# Side-chain changes in a minibinder against Alteribacter flavodoxin

The target is a flavodoxin from Alteribacter, a member of a family of small electron-carrying proteins. Its binding site here consists mostly of loops, with an acidic helical stretch alongside. The binder is a 77-residue helical miniprotein. All structures and binding effects described here are computed, and none has been measured.

Target sequence: MMRCGIIFVSMSGNTEDIADMIAAEVKNRDSSAVVEKHEMDEIEAGELSGFDVIFLGSYTWGDGDLPYEAEDFYEELEDVDLSGKAIGVFGSGDRDYPHFCSAVDMFAERAEKQGARTMLSNVKVELAPDTEEDEEQIRKLVKDCMKSLVTP

Starting binder: SEFLKERKKGLEPYKGKYGEFIERFQEIEKYHDDYKSGKLPKEEFKELFKDFKKYVKKKLDEDKPGIQLILPFFINT

Predicted complex (target, then binder):
Amino acid sequence: MMRCGIIFVSMSGNTEDIADMIAAEVKNRDSSAVVEKHEMDEIEAGELSGFDVIFLGSYTWGDGDLPYEAEDFYEELEDVDLSGKAIGVFGSGDRDYPHFCSAVDMFAERAEKQGARTMLSNVKVELAPDTEEDEEQIRKLVKDCMKSLVTP
Amino acid sequence: SEFLKERKKGLEPYKGKYGEFIERFQEIEKYHDDYKSGKLPKEEFKELFKDFKKYVKKKLDEDKPGIQLILPFFINT
């Protein structure tokens, strides 16, 4: 039975909406999957070892910083071996900002450093995930992550 | 930052209806700066931010469309 962890932090609800769409798509592709949603400040990074596929979601604070709620989890990731894990990263942002969705890039880079199989299809959505293109990007991220589990 | 300062000039039309929310966000930004600079201990900021997130969640529950219009003036969301 595949275990999916969706670990996120959201202020406006936009990133949480992406998390919900990911959860629905995982269940759509594997109705027996166990999907857990966790707020990032309510879980320790070491608990990631209990999942087969992981989605990390964050908005970006100010012009390009991690939000406060993500700082401890991000720091803890340095001590977690993510070898053999498929990790997708997602977030919403505003293209008017000079550093669009920097938190997504930061988490993707750190997860890869810790051995995770990271995706070229990580999701950066402008504001709410409300277009057909946004939905397609989310479905592609889920597809790519779940496909990586099938090939040992 | 100078980017955020310039962007926040767009808040003027919202200060009537959303003035309290805007002031609370500016307050937490000040506390966050103090935390990052070392003027405010992490544990004190943690409690302030926890209260602030609860406040934001309450306001989103009451008026999600309105609060979502305000938030991009403060955060990349």

On the target, the site includes the loop S10 to S12, a loop carrying W61 and D63, and a loop carrying D94, D96 and Y97. The helical stretch presents Y68, E69, E71 and D72. Every change below is in the binder, and each variant is compared with the parent sequence, meaning the best design so far.

## F45M and K46R

Both positions are in the binder's third helix. F45 rests against the target's Y68, while K46 only grazes it. Predicted affinity holds steady, and the pair is not kept.

M45 still lies against Y68, and R46 remains peripheral. Methionine seems able to supply the hydrophobic contact in place of a ring, at least in this pairing.

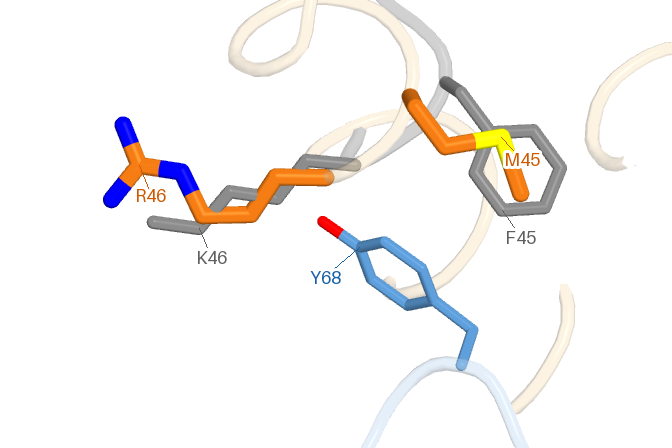
F45M and K46R beside the target's Y68, with old side chains in gray, new ones in orange and target residues in blue. Throughout, dashed lines are the polar contacts of just the one model drawn; a bond that most other predictions lack is treated as absent in the text.

## F49S

One turn further along that helix, F49 sits against the target's W61, Y68 and E69. With serine here, predicted affinity falls, so F49 stays.

S49 reaches only Y68, and the binder's nearby F52 and K53 lose contacts with the target's M11 and S10 backbone, respectively. Serine is probably too small and polar to fill the space beside the target's aromatic rings.

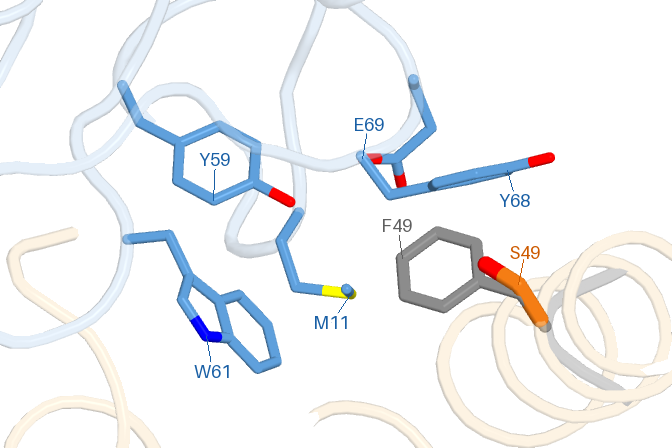
F49S with the target's M11, Y59, W61, Y68 and E69.

## K53W

K53, also in the third helix, hydrogen bonds to the target's S10 backbone, lies along M11 and E69, and forms a salt bridge with E69. The variant's predicted affinity falls, and it is dropped.

W53 retains only the M11 contact. Lysine offers a greasy stem and a charged tip, and tryptophan appears to replace the first without the second. Contacts shift elsewhere too, suggesting that the bulky ring disturbs the fit.

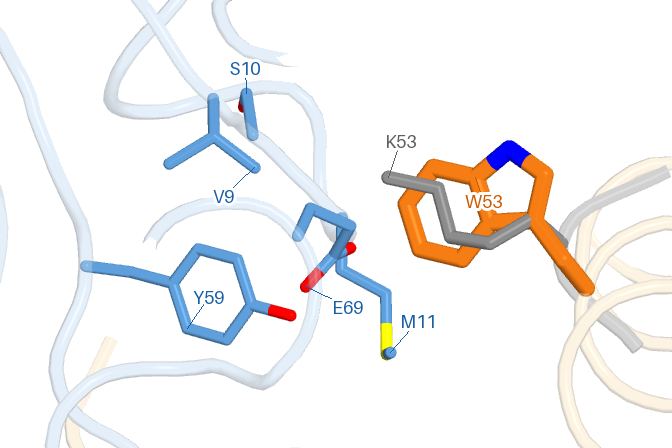
K53W with the target's V9, S10, M11, Y59 and E69.

## F49N

This variant puts asparagine in place of the binder's ring against the target's W61, Y68 and E69. Predicted affinity falls here too, leaving the parent sequence as it is.

N49 hydrogen bonds to E69 but gives up the aromatic packing, and the binder's K53 again loses its bond to S10. Together with F49S, this suggests that a small polar group cannot replace a broad hydrophobic face here.

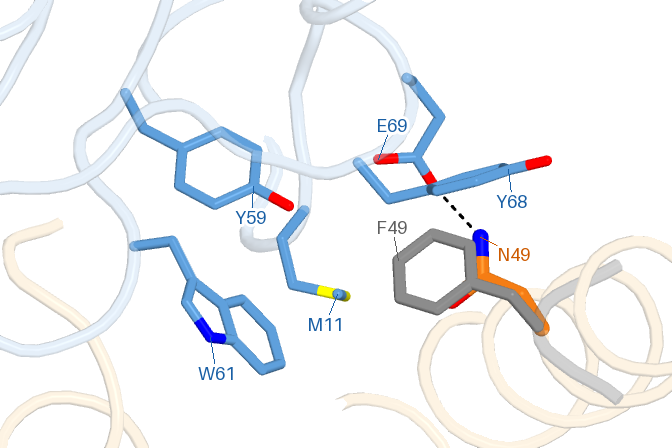
F49N with the target's M11, Y59, W61, Y68 and E69.

## K36P

In the binder's second helix, K36 forms a salt bridge with the target's E71. Proline makes predicted affinity fall and is not carried forward.

P36 has no consistent contact with the target. The bridge is gone, but proline also lacks the backbone NH used in helical hydrogen bonding, so local strain is a plausible cause.

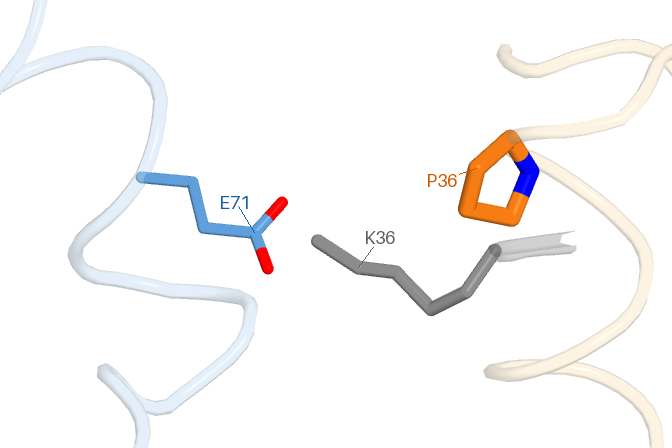
K36P with the target's E71.

## K46E

The binder's K46, at the fringe of the target's Y68, has its charge reversed. Predicted affinity is essentially unchanged, and lysine remains.

E46 makes fuller contact with Y68 to no evident benefit. Since arginine was also tolerated, charge probably matters little at this position.

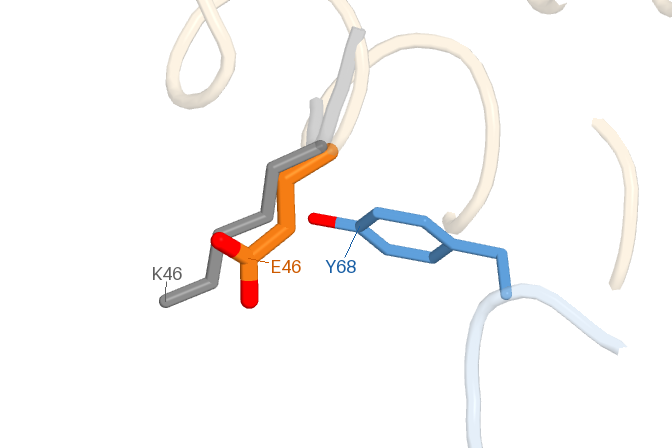
K46E with the target's Y68.

## L4I and K46R

L4, in the binder's first helix, contacts the target's G62 and Y97, and K46 skims Y68. The pair leaves predicted affinity level and is set aside.

I4 keeps both contacts and adds D63, while R46 stays marginal. These conservative swaps likely present much the same chemistry to the target.

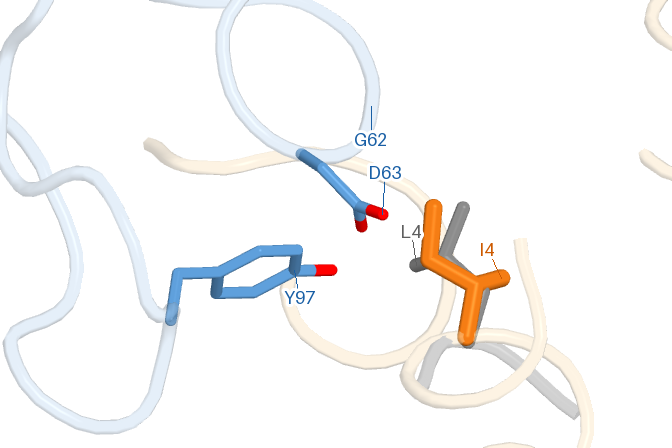
L4I with the target's G62, D63 and Y97.

## K42Y and N76G

K42, in the third helix, forms a salt bridge with the target's D72. N76, in the binder's tail, bonds backbone to backbone with T60, touches T60 and Y97, and hydrogen bonds to the backbones of D94 and H99. There is no clear shift in predicted affinity, so neither change is kept.

Y42 trades the bridge for contact with Y68. G76 loses the side-chain contacts but makes backbone bonds with T60 and D94. Either the old side chains contribute little, or gains and losses cancel.

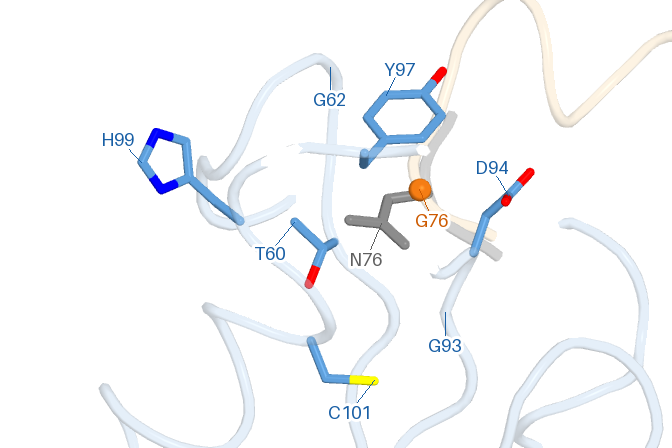
N76G with the target's T60, G62, G93, D94, Y97, H99 and C101.

## Y35I

Y35, in the binder's second helix, lies against the target's Y68 and hydrogen bonds to E71. Predicted affinity falls with isoleucine, and the tyrosine is retained.

I35 hardly reaches Y68 and cannot bond to E71. Lost ring packing is the likelier cause, because the E71 bond also disappears in F45M/K46R and K42Y/N76G without a predicted penalty.

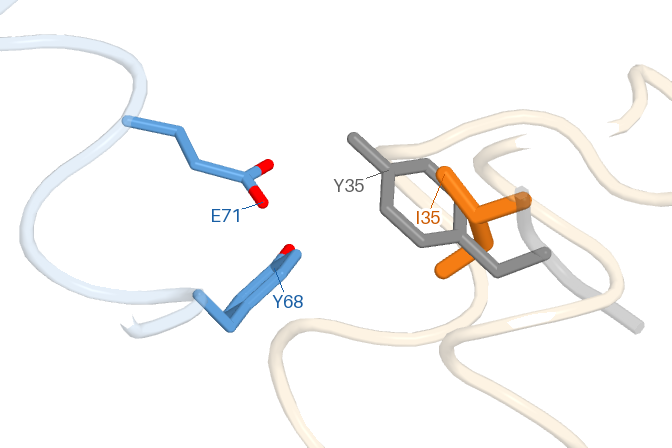
Y35I with the target's Y68 and E71.

## K36D

An acid now replaces the binder lysine that pairs with the target's E71. Predicted affinity scarcely moves, and the parent sequence stands.

D36 puts a negative charge near E71, yet the variant tolerates it. The salt bridge therefore looks dispensable, which points to backbone effects as the trouble with K36P.

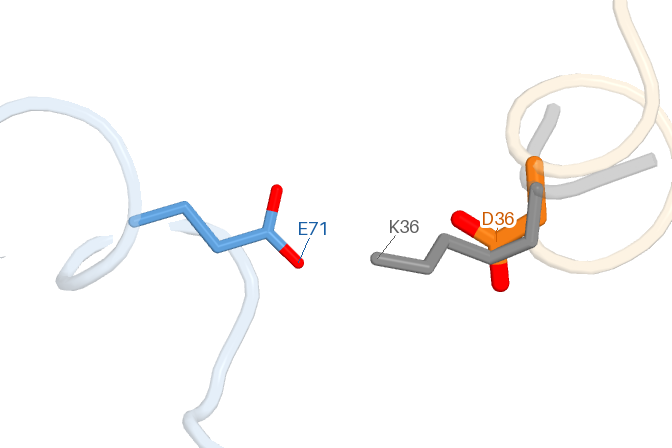
K36D with the target's E71.

## N76Q

This change adds a methylene to the tail asparagine, which contacts the target's T60 and Y97 and bonds to the D94 and H99 backbones. Predicted affinity rises, and the variant becomes the parent sequence.

Q76 preserves those interactions, adds packing with G93 and F100, and hydrogen bonds to the C101 backbone. The longer side chain probably carries its amide deeper into the loop. That fits the glycine variant, since asparagine may be too short to gain much from this pocket.

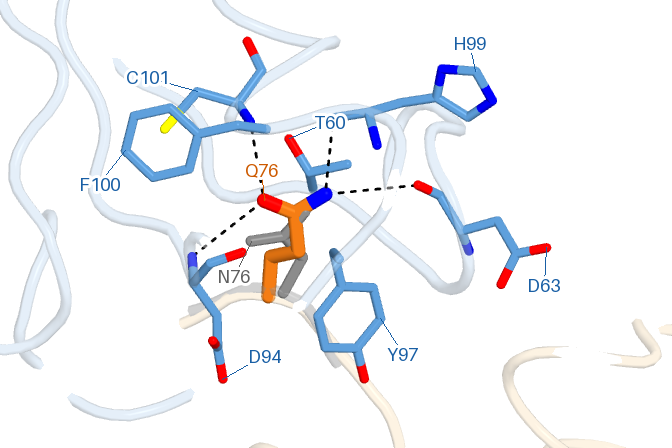
N76Q with the target's T60, D63, D94, Y97, H99, F100 and C101.

## H32R and Q68K

H32, in the binder's second helix, leans on the target's W61. Q68, in its fourth helix, hydrogen bonds to the target's N14 and S12 backbone. Together the changes make predicted affinity rise, and both are carried forward.

R32 keeps the W61 contact and adds a salt bridge with D65. K68 still bonds to N14 and now rests against S12. The binder's F74 also gains a backbone bond with G62. Added positive charge plausibly suits this acidic target, but neither change is tested alone, so the credit stays with the pair.

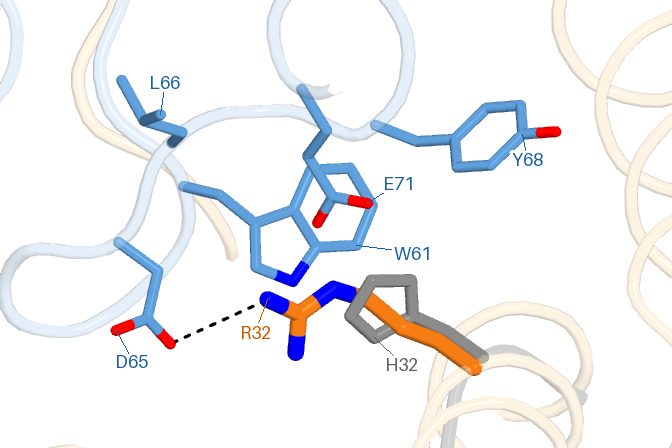
H32R with the target's W61, D65, L66, Y68 and E71.

## P72R

P72, in the binder's fourth helix, engages the target only through a backbone hydrogen bond to Y97. With arginine, predicted affinity rises, giving a new parent sequence.

R72 keeps that bond, forms salt bridges with D94 and D96, and reaches L127. The binder's R7 and F74 backbone also gain hydrogen bonds to Y97. The benefit could come from charge, from longer reach, or from freeing the backbone of proline.

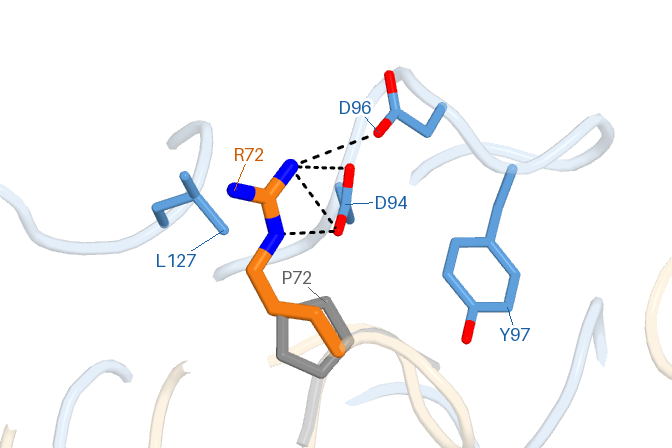
P72R with the target's D94, D96, Y97 and L127.

## F3V and F73N

F3, in the binder's first helix, covers the target's D63, D96, Y97 and P98. F73, in the fourth, only brushes Y97. Predicted affinity falls for this pair, and both phenylalanines stay.

V3 touches just Y97 and P98, while N73 remains marginal. The binder also loses the bonds from R7 to Y97 and from F74 to G62. Reduced coverage at position 3 is a reasonable explanation, but F73 might support the binder's own fold, and the effects cannot be separated.

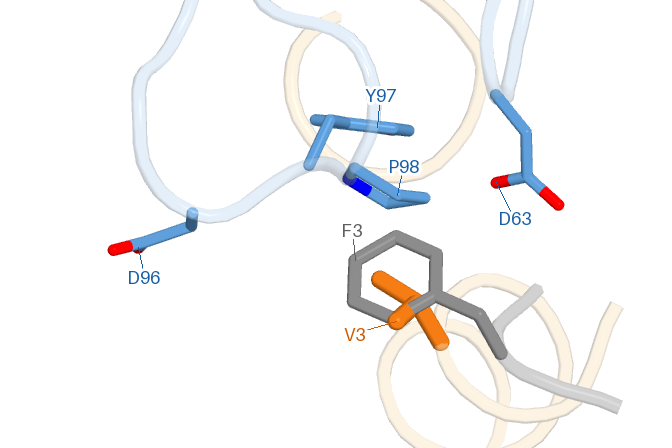
F3V with the target's D63, D96, Y97 and P98.

## K42Q

Glutamine replaces the binder's K42, the salt-bridge partner of the target's D72. Predicted affinity stays where it was, and the change is not adopted.

Q42 hydrogen bonds to Y68 and D72. As the tyrosine variant also suggests, this position seems not to need a charge.

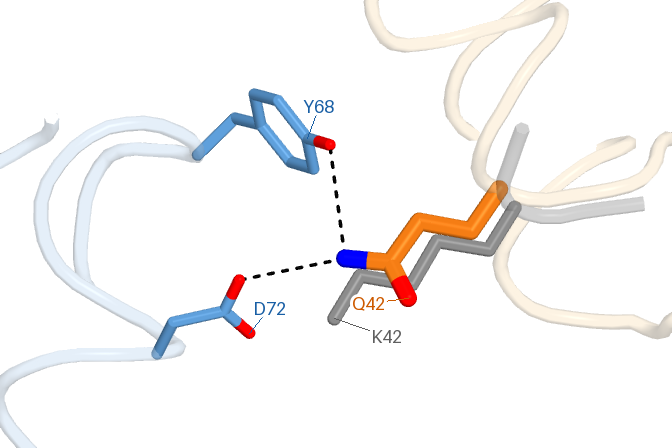
K42Q with the target's Y68 and D72.

## K68V and R72L

The binder's K68 touches the target's S12 and bonds to N14. R72 pairs with D94 and D96, contacts L127, and bonds through its backbone to Y97. The variant is on a par with the parent sequence in predicted affinity and is not kept.

V68 makes only faint contact with S12. L72 loses the salt bridges but lies against D94 and L127 and keeps the backbone bond. Unless the changes offset each other, the gain from P72R probably owes more to packing or proline removal than to charge.

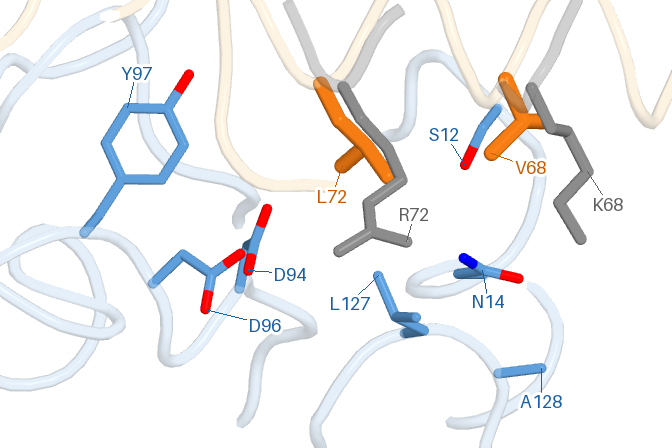
R72L and K68V with the target's S12, N14, D94, D96, Y97, L127 and A128.

## The resulting design

The best design carries H32R, Q68K, P72R and N76Q. Its predicted affinity is far above that of the starting binder, and its interface is modelled with confidence.

Final binder: SEFLKERKKGLEPYKGKYGEFIERFQEIEKYRDDYKSGKLPKEEFKELFKDFKKYVKKKLDEDKPGIKLILRFFIQT

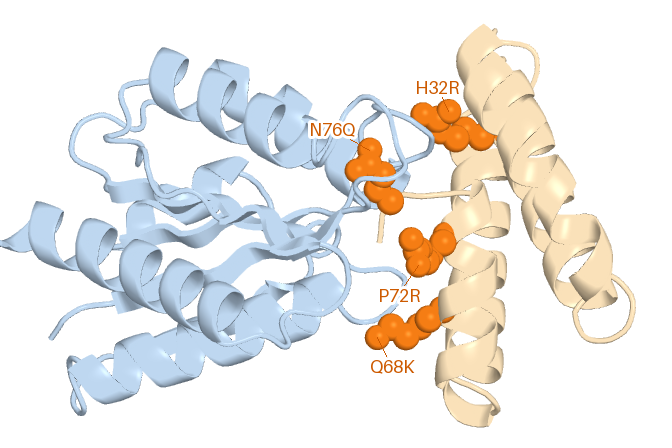
The whole final complex, with the target in pale blue, the binder in pale orange and side chains that differ from the start as orange spheres.

## What this target wants from a binder

The predictions favor aromatic side chains at binder positions 35 and 49, against the target's Y68 and the W61/Y68 patch, respectively. They favor lysine at 53, where it meets S10, M11 and E69, and glutamine at 76, reaching toward F100 and C101. At 72, they favor a side chain that reaches D94 and L127: arginine improves on proline, and leucine appears to serve as well.

R32 and K68 are favored as a pair, although 68 looks permissive. F3 and F73 are likewise best kept together. The binder's R7, L71, I75 and T77 also sit in the modelled interface, but no variant tests them.

Binder positions 36, 42 and 46 tolerate losing their positive charge, so a modelled salt bridge is not necessarily an important one. The predictions argue against small polar residues at 49, isoleucine at 35, tryptophan at 53 and proline in the helix at 36.